Engineer: The target is a mechanosensitive ion channel domain-containing protein from Thiobacillus sp., possibly just one domain of it: MNRRLDIEVGVAYGSDPAQVVALLKRVIAATPDVAQHPEPTVLFLRLGASSLDFSVRACTHDFSNWANVRSDLMTRIYAALNEAGIEIPFPQQDLHLRSVSEQAAAMLATPRPTADES

The starting binder is a 119-residue nanobody: EVQLVESGGGVVQPGGSLRLSCAASGSIFSIDFMAWYRQAPGKQRELVALITDDGDIISADSVKGRFTISRVNAKDTVYLQMNSLRPEDTALYYCYMLVLLSDRLEDYWGQGTLVTVSS

The two are predicted to dock like this:
């Protein structure tokens, strides 16, 4: 039995949406305990007040450790966005969770100090 | 399986107009967002305009007020109406779609249609 994960990620206006989609898909594929089936989904949710809002929707094999898997995925997403130089203007907002536990509000958004890779 | 086919590019004088279209073919459940990108010679690809399945739109500052993106979901088609064209709009224009297939989500790019603005 898989548990559903729904992570909302905001990036700055001016970011390249196709780049964001590709990056999110790579991070999901590399994250342990994210189920391959049903296949994870990346959606462009909305034009937010200060951000382009995306949703990562996936399932986890680890029913009893769902919150840790979600936290790991969120951390990896933010690290990858920072490494790619994609600005995160606001803390991530959680969608309505129907899970049995309340997670911390938003994962820490870390500004990237950036060194251009070459 | 899924292919995006752009059309509508061409040569036009400054101040002129063009309408680009891009249709997706194949077995498609739905399309999340559709977008137009462009790449001028020697420049990086940039987003021109994007439209979500709910109809929300974002456009690059350089084209606001001149370009209008729209979509027709029943035809899996996105359009870019380009008015008041300038020489700096000369570029290869690509459509992009984030497509939900029956069992997965995949992104697709068209091959591009050339727009040349010159007198």
């Amino acid at each position: 039995m898989n548990r559903r994960l729904d992570i909302e990620v905001g990036v700055a206006y001016g970011s390249d949406p196709a780049q964001v989609v590709a990056l999110l898909k790579r991070v999901i594929a590399a994250t342990p305990d994210v189920a391959q089936h049903p296949e994870p989904t990346v959606l462009f949710l909305r034009l937010g007040a200060s951000s382009l809002d995306f949703s990562v929707r996936a399932c986890t094999h680890d029913f009893s450790n769902w919150a840790n898997v979600r936290s790991d995925l969120m951390t990896r997403i933010y690290a990858a966005l920072n490494e790619a130089g994609i600005e995160i203007p606001f803390p991530q907002q959680d969608l309505h969770l129907r899970s049995v536990s309340e997670q911390a509000a938003a994962m820490l958004a870390t500004p990237r100090p950036t060194a251009d890779e070459s | 399986e899924v292919q995006l086919v752009e059309s509508g590019g061409g040569v036009v004088q400054p101040g002129g107009s063009l309408r680009l279209s891009c249709a997706a073919s194949g077995s498609i459940f739905s399309i999340d967002f559709m977008a137009w990108y462009r790449q001028a010679p020697g420049k990086q690809r940039e987003l021109v305009a994007l439209i979500t399945d709910d109809g929300d739109i974002i456009s690059a500052d350089s084209v606001k007020g001149r370009f209008t993106i729209s979509r027709v979901n029943a035809k899996d088609t996105v359009y870019l109406q380009m008015n008041s064209l300038r020489p700096e709009d000369t570029a290869l224009y690509y459509c992009y779609m984030l497509v939900l297939l029956s069992d997965r989500l995949e992104d697709y790019w068209g091959q591009g249609t050339l727009v040349t603005v010159s007198s």

Where does it sit?

Analyst: It covers target helix residues P17, A18, Q19, V21 and K25, strand residues T41 to F44, L47 and L52, and loop residues Y13, D16 and E39. Numbering is sequential along each chain, not by an antibody scheme. All structures and outcomes here, including each mutation's effect, are computed rather than measured.

Engineer: What does L105Y do? In the binder's CDR3, L105 rests against target T41.

Analyst: The variant ranks lower than the starting design. It has no reliable pose, so its contacts are unknown, but tyrosine may be too bulky against this strand.

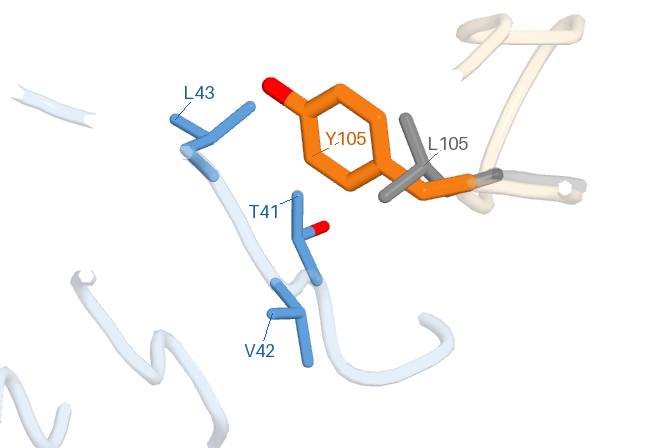
L105Y is overlaid on the earlier pose near target T41, V42 and L43, with the old side chain gray, the new one orange and target residues blue. Only one of the repeated predictions is pictured each time, with dashes for its possible hydrogen bonds; some don't hold up in repeat predictions, and the text doesn't count them.

Engineer: And F33Y, in CDR1? The phenylalanine lies against target P17 and F44.

Analyst: It is predicted to bind more weakly, and its placement is uncertain. The added hydroxyl may be unwelcome in these nonpolar surroundings.

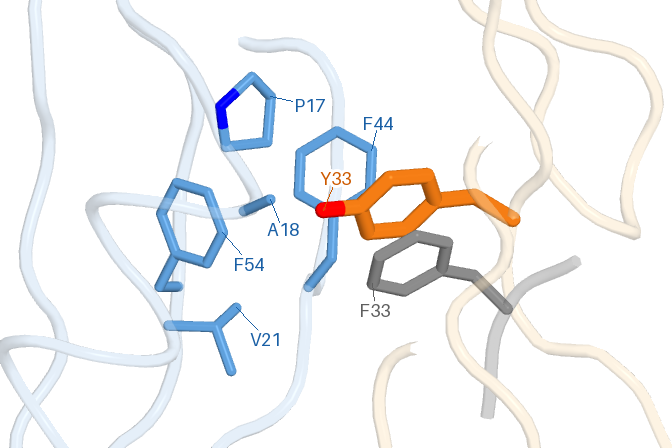
F33Y is shown with target P17, A18, V21, F44 and F54.

Engineer: Binder L50, in CDR2, also touches target P17 and F44. What about L50T?

Analyst: That mutation is predicted to destabilize the complex. No dependable pose emerges, but the shorter, more polar threonine probably covers those rings less well.

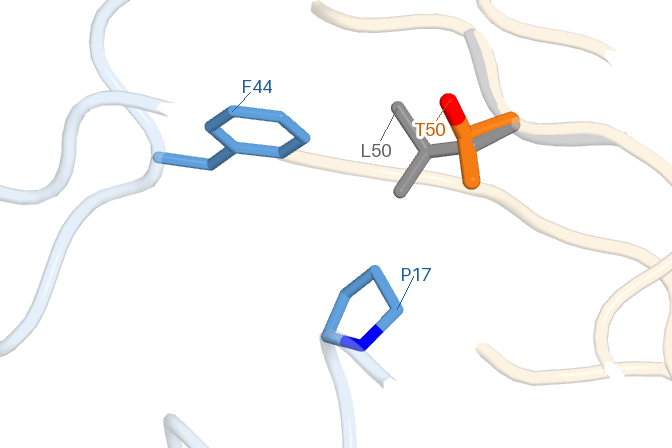
L50T is overlaid on the earlier pose beside target P17 and F44.

Engineer: How does D103L fare? This CDR3 aspartate only grazes target E39.

Analyst: It ranks lower, with no trustworthy pose. The old contact doesn't explain that, since removing an acid near another acid might be expected to help.

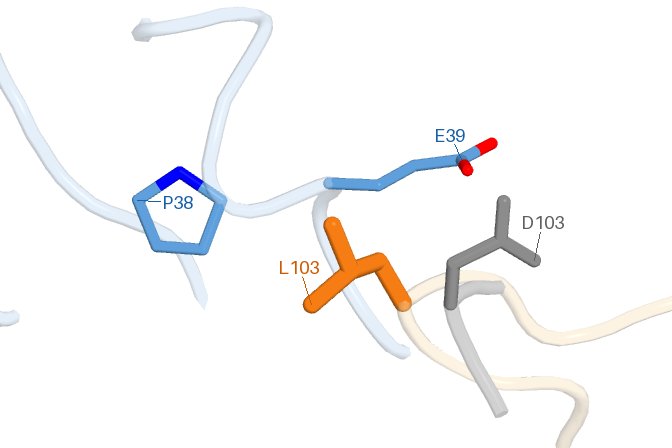
D103L is overlaid on the earlier pose near target P38 and E39.

Engineer: What happens with I58M in CDR2, where isoleucine meets target Y13 and L47?

Analyst: The variant is predicted to bind more tightly and becomes the best design so far. M58 keeps those contacts and also reaches target L52. Its longer, flexible chain probably fits further into this hydrophobic patch.

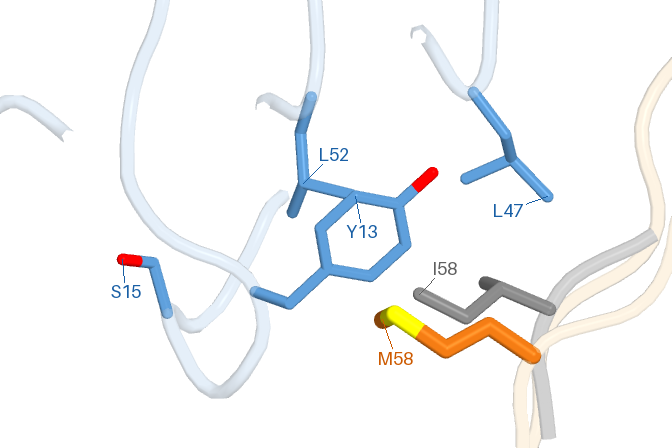
I58M is shown with target Y13, S15, L47 and L52.

Engineer: Suppose that methionine, lying against target Y13, L47 and L52, is replaced through M58N.

Analyst: The variant ranks far below the best design so far, so M58 stays. The pose is unresolved, but a short polar amide likely offers neither the reach nor the hydrophobic surface of methionine.

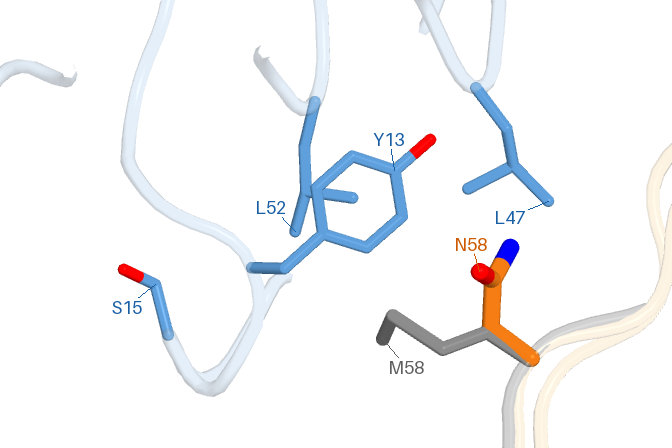
M58N is overlaid on the earlier pose beside target Y13, S15, L47 and L52.

Engineer: What about Y96R with D107G, both in CDR3? Y96 sits against target A18, and D107 forms a salt bridge with target K25.

Analyst: Together they are predicted to destabilize the complex greatly, leaving no credible pose. Glycine cannot make the salt bridge, and arginine brings charge to a nonpolar contact. Either could be responsible.

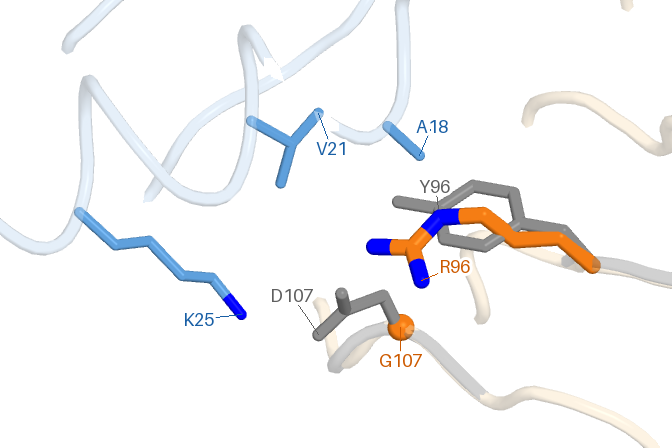
Y96R and D107G are overlaid on the earlier pose near target A18, V21 and K25.

Engineer: How about F33I, replacing the binder's ring against target P17 and F44?

Analyst: Weaker binding is predicted, and the placement is doubtful. Isoleucine is still hydrophobic, so together with the tyrosine result this suggests a preference for a flat, wholly nonpolar ring.

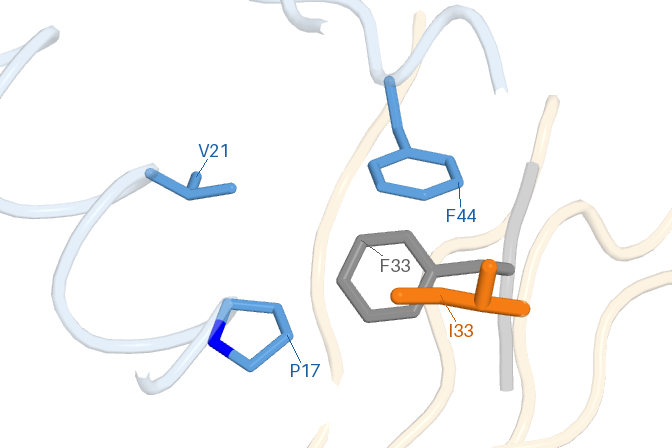
F33I is shown with target P17, V21 and F44.

Engineer: And D56V with Y96I? Binder D56, in CDR2, touches target L47, while Y96 covers target A18.

Analyst: This pair ranks much lower and yields no reliable pose. Losing the ring at 96 may matter, or valine may disturb CDR2, but the effects cannot be separated.

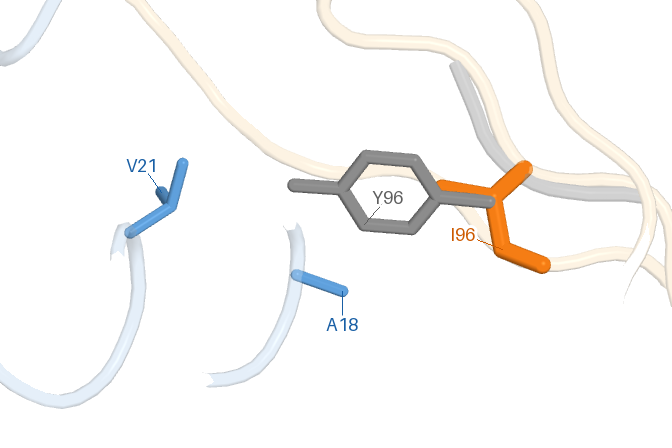
Y96I is overlaid on the earlier pose beside target A18 and V21.

Engineer: In CDR1, D32 leans on target F44 and hydrogen-bonds to its backbone. What does D32S do?

Analyst: It is predicted to bind much more weakly. The contacts cannot be read with confidence, but serine may be too short to make the same bond.

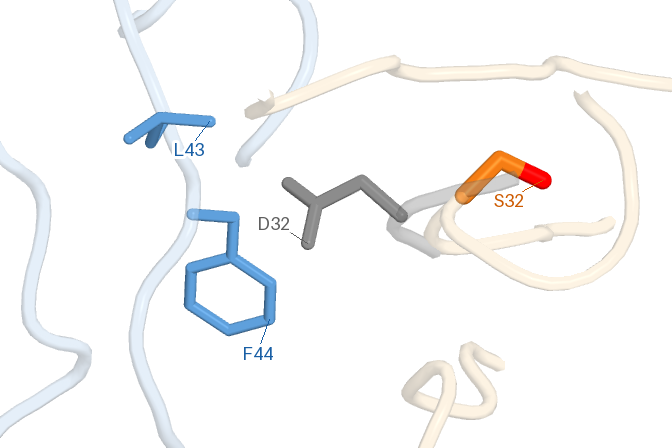
D32S is overlaid on the earlier pose near target L43 and F44.

Engineer: What of D32E with D107E? These binder aspartates engage the backbone of target F44 and the charge of target K25, respectively.

Analyst: The prediction is a strongly destabilized complex with no settled pose. Both charges are retained, so the extra length may misplace a carboxylate, though which one is unclear.

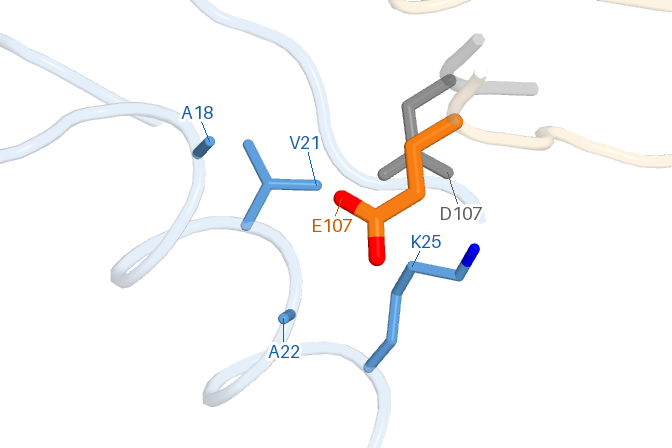
D107E is shown with target A18, V21, A22 and K25.

Engineer: And D32N with D54E? D32 has that backbone bond and contact with target F44, while D54, in CDR2, has no consistent target partner.

Analyst: The variant ranks far higher and is now the best design so far, carrying both mutations along with M58. N32 keeps the bond and the packing, E54 still lacks a steady partner, and binder D56 loses its contact with target L47.

These contacts don't explain the gain. Asparagine offers aspartate's length without the charge, which may suit a partly buried backbone bond, but neither mutation is tested alone.

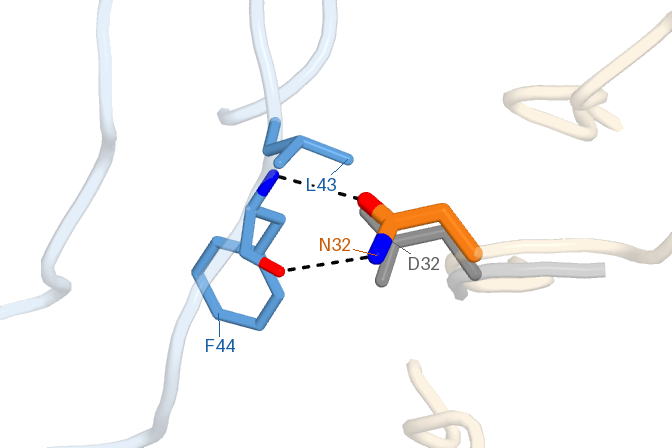
D32N is shown with target L43 and F44.

Engineer: How does F33Y behave in this background, where F33 touches target P17, V21 and F44?

Analyst: It is predicted to bind far more weakly than the best design so far. Y33 holds on to P17 and F44 but loses V21, and binder T52 comes away from target F44. Accommodating the hydroxyl may shift the ring and disturb the neighbouring packing.

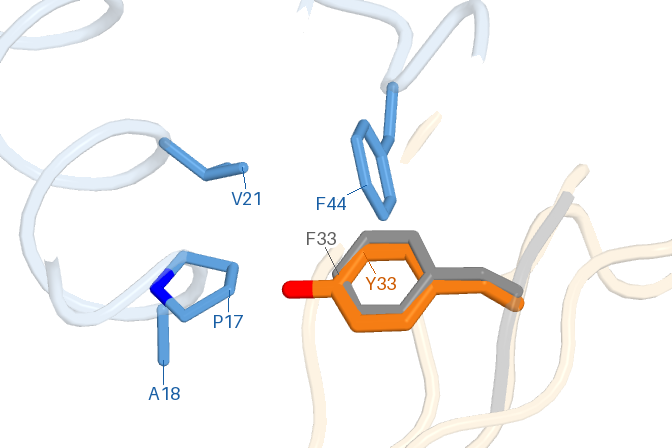
F33Y is shown with target P17, A18, V21 and F44.

Engineer: What about N32S with Y96F? N32 bonds to the backbone of target F44 and packs against that residue, and Y96 meets target A18.

Analyst: The pair ranks much lower, without a convincing pose. Serine at 32 already fares poorly in the earlier background and could account for this, so the value of Y96's hydroxyl remains open.

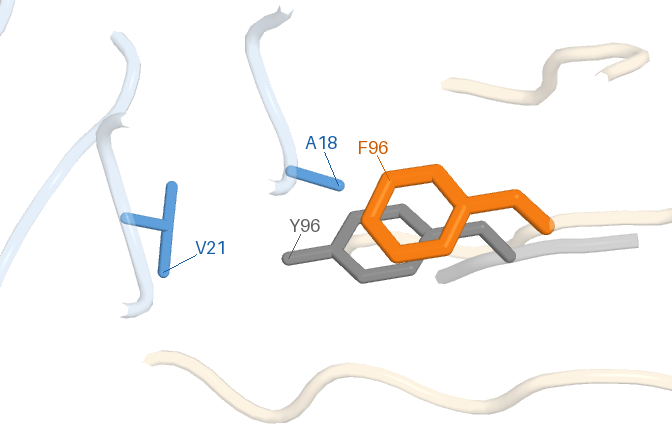
Y96F is shown with target A18 and V21.

Engineer: And N32L with M58E? The asparagine engages target F44, and the methionine lies on target Y13, L47 and L52.

Analyst: A large destabilization of the complex is predicted, with the pose uncertain. Leucine's side chain cannot hydrogen-bond, and glutamate would put charge on a hydrophobic patch. Both are plausible causes.

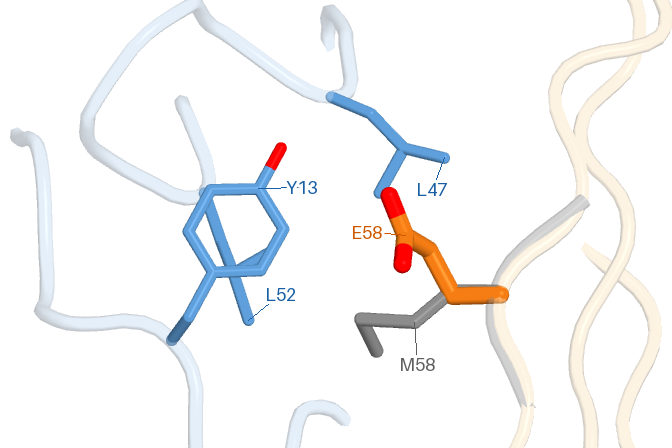
M58E is overlaid on the earlier pose beside target Y13, L47 and L52.

Engineer: What does Y96V do alone, replacing the ring over target A18?

Analyst: It is predicted to bind much more weakly. No firm pose is available, but valine may leave a gap that alanine's small side chain cannot fill, or give the binder's own CDR3 less support. This shows that position 96 is sensitive by itself.

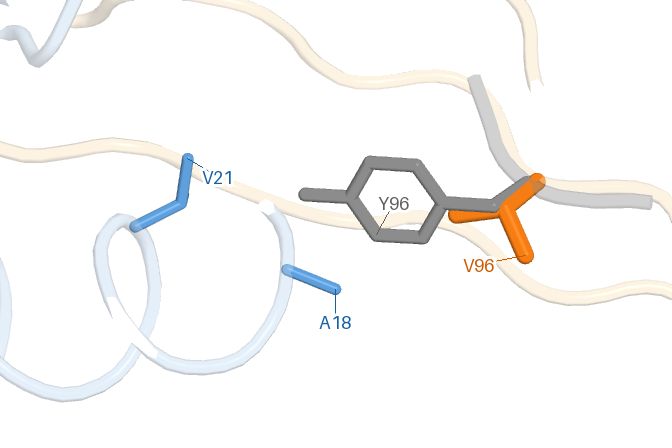
Y96V is overlaid on the earlier pose near target A18 and V21.

Engineer: Which design is best overall?

Analyst: The one carrying D32N, D54E and I58M. It ranks far higher than the start, although its predicted interface is only moderately confident.

Its sequence is: EVQLVESGGGVVQPGGSLRLSCAASGSIFSINFMAWYRQAPGKQRELVALITDEGDIMSADSVKGRFTISRVNAKDTVYLQMNSLRPEDTALYYCYMLVLLSDRLEDYWGQGTLVTVSS

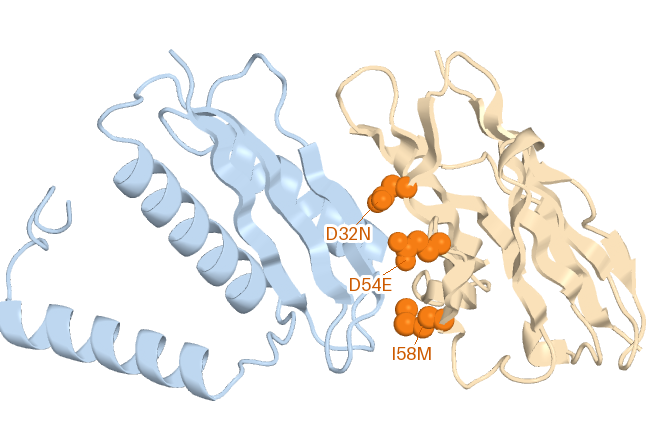
The whole final complex is shown with the target pale blue, the binder pale orange and side chains that differ from the start as orange spheres.

Engineer: So what does this target want from a binder?

Analyst: The predictions favor nonpolar packing around target P17, V21 and F44, with phenylalanine at binder position 33 and leucine at 50. They favor a long, flexible hydrophobic residue at 58, where methionine spans target Y13, L47 and L52. Tyrosine is preferred at 96 over target A18, and leucine at 105 against target T41 and L43.

At 32, they favor a polar side chain of aspartate's length that can bond to the backbone of target F44. The best version has asparagine there, together with E54.

The modelled interface also has binder Y37 and R45 engaging target D16, and binder E106 and D107 forming salt bridges with target K25. None of these is changed alone, so their individual worth is unknown.

The predictions argue against tyrosine or isoleucine at 33, short polar residues at 50 or 58, serine at 32, valine at 96, leucine at 103 and tyrosine at 105. Most of these lack a reliable pose, so the reasons are less certain than the rankings.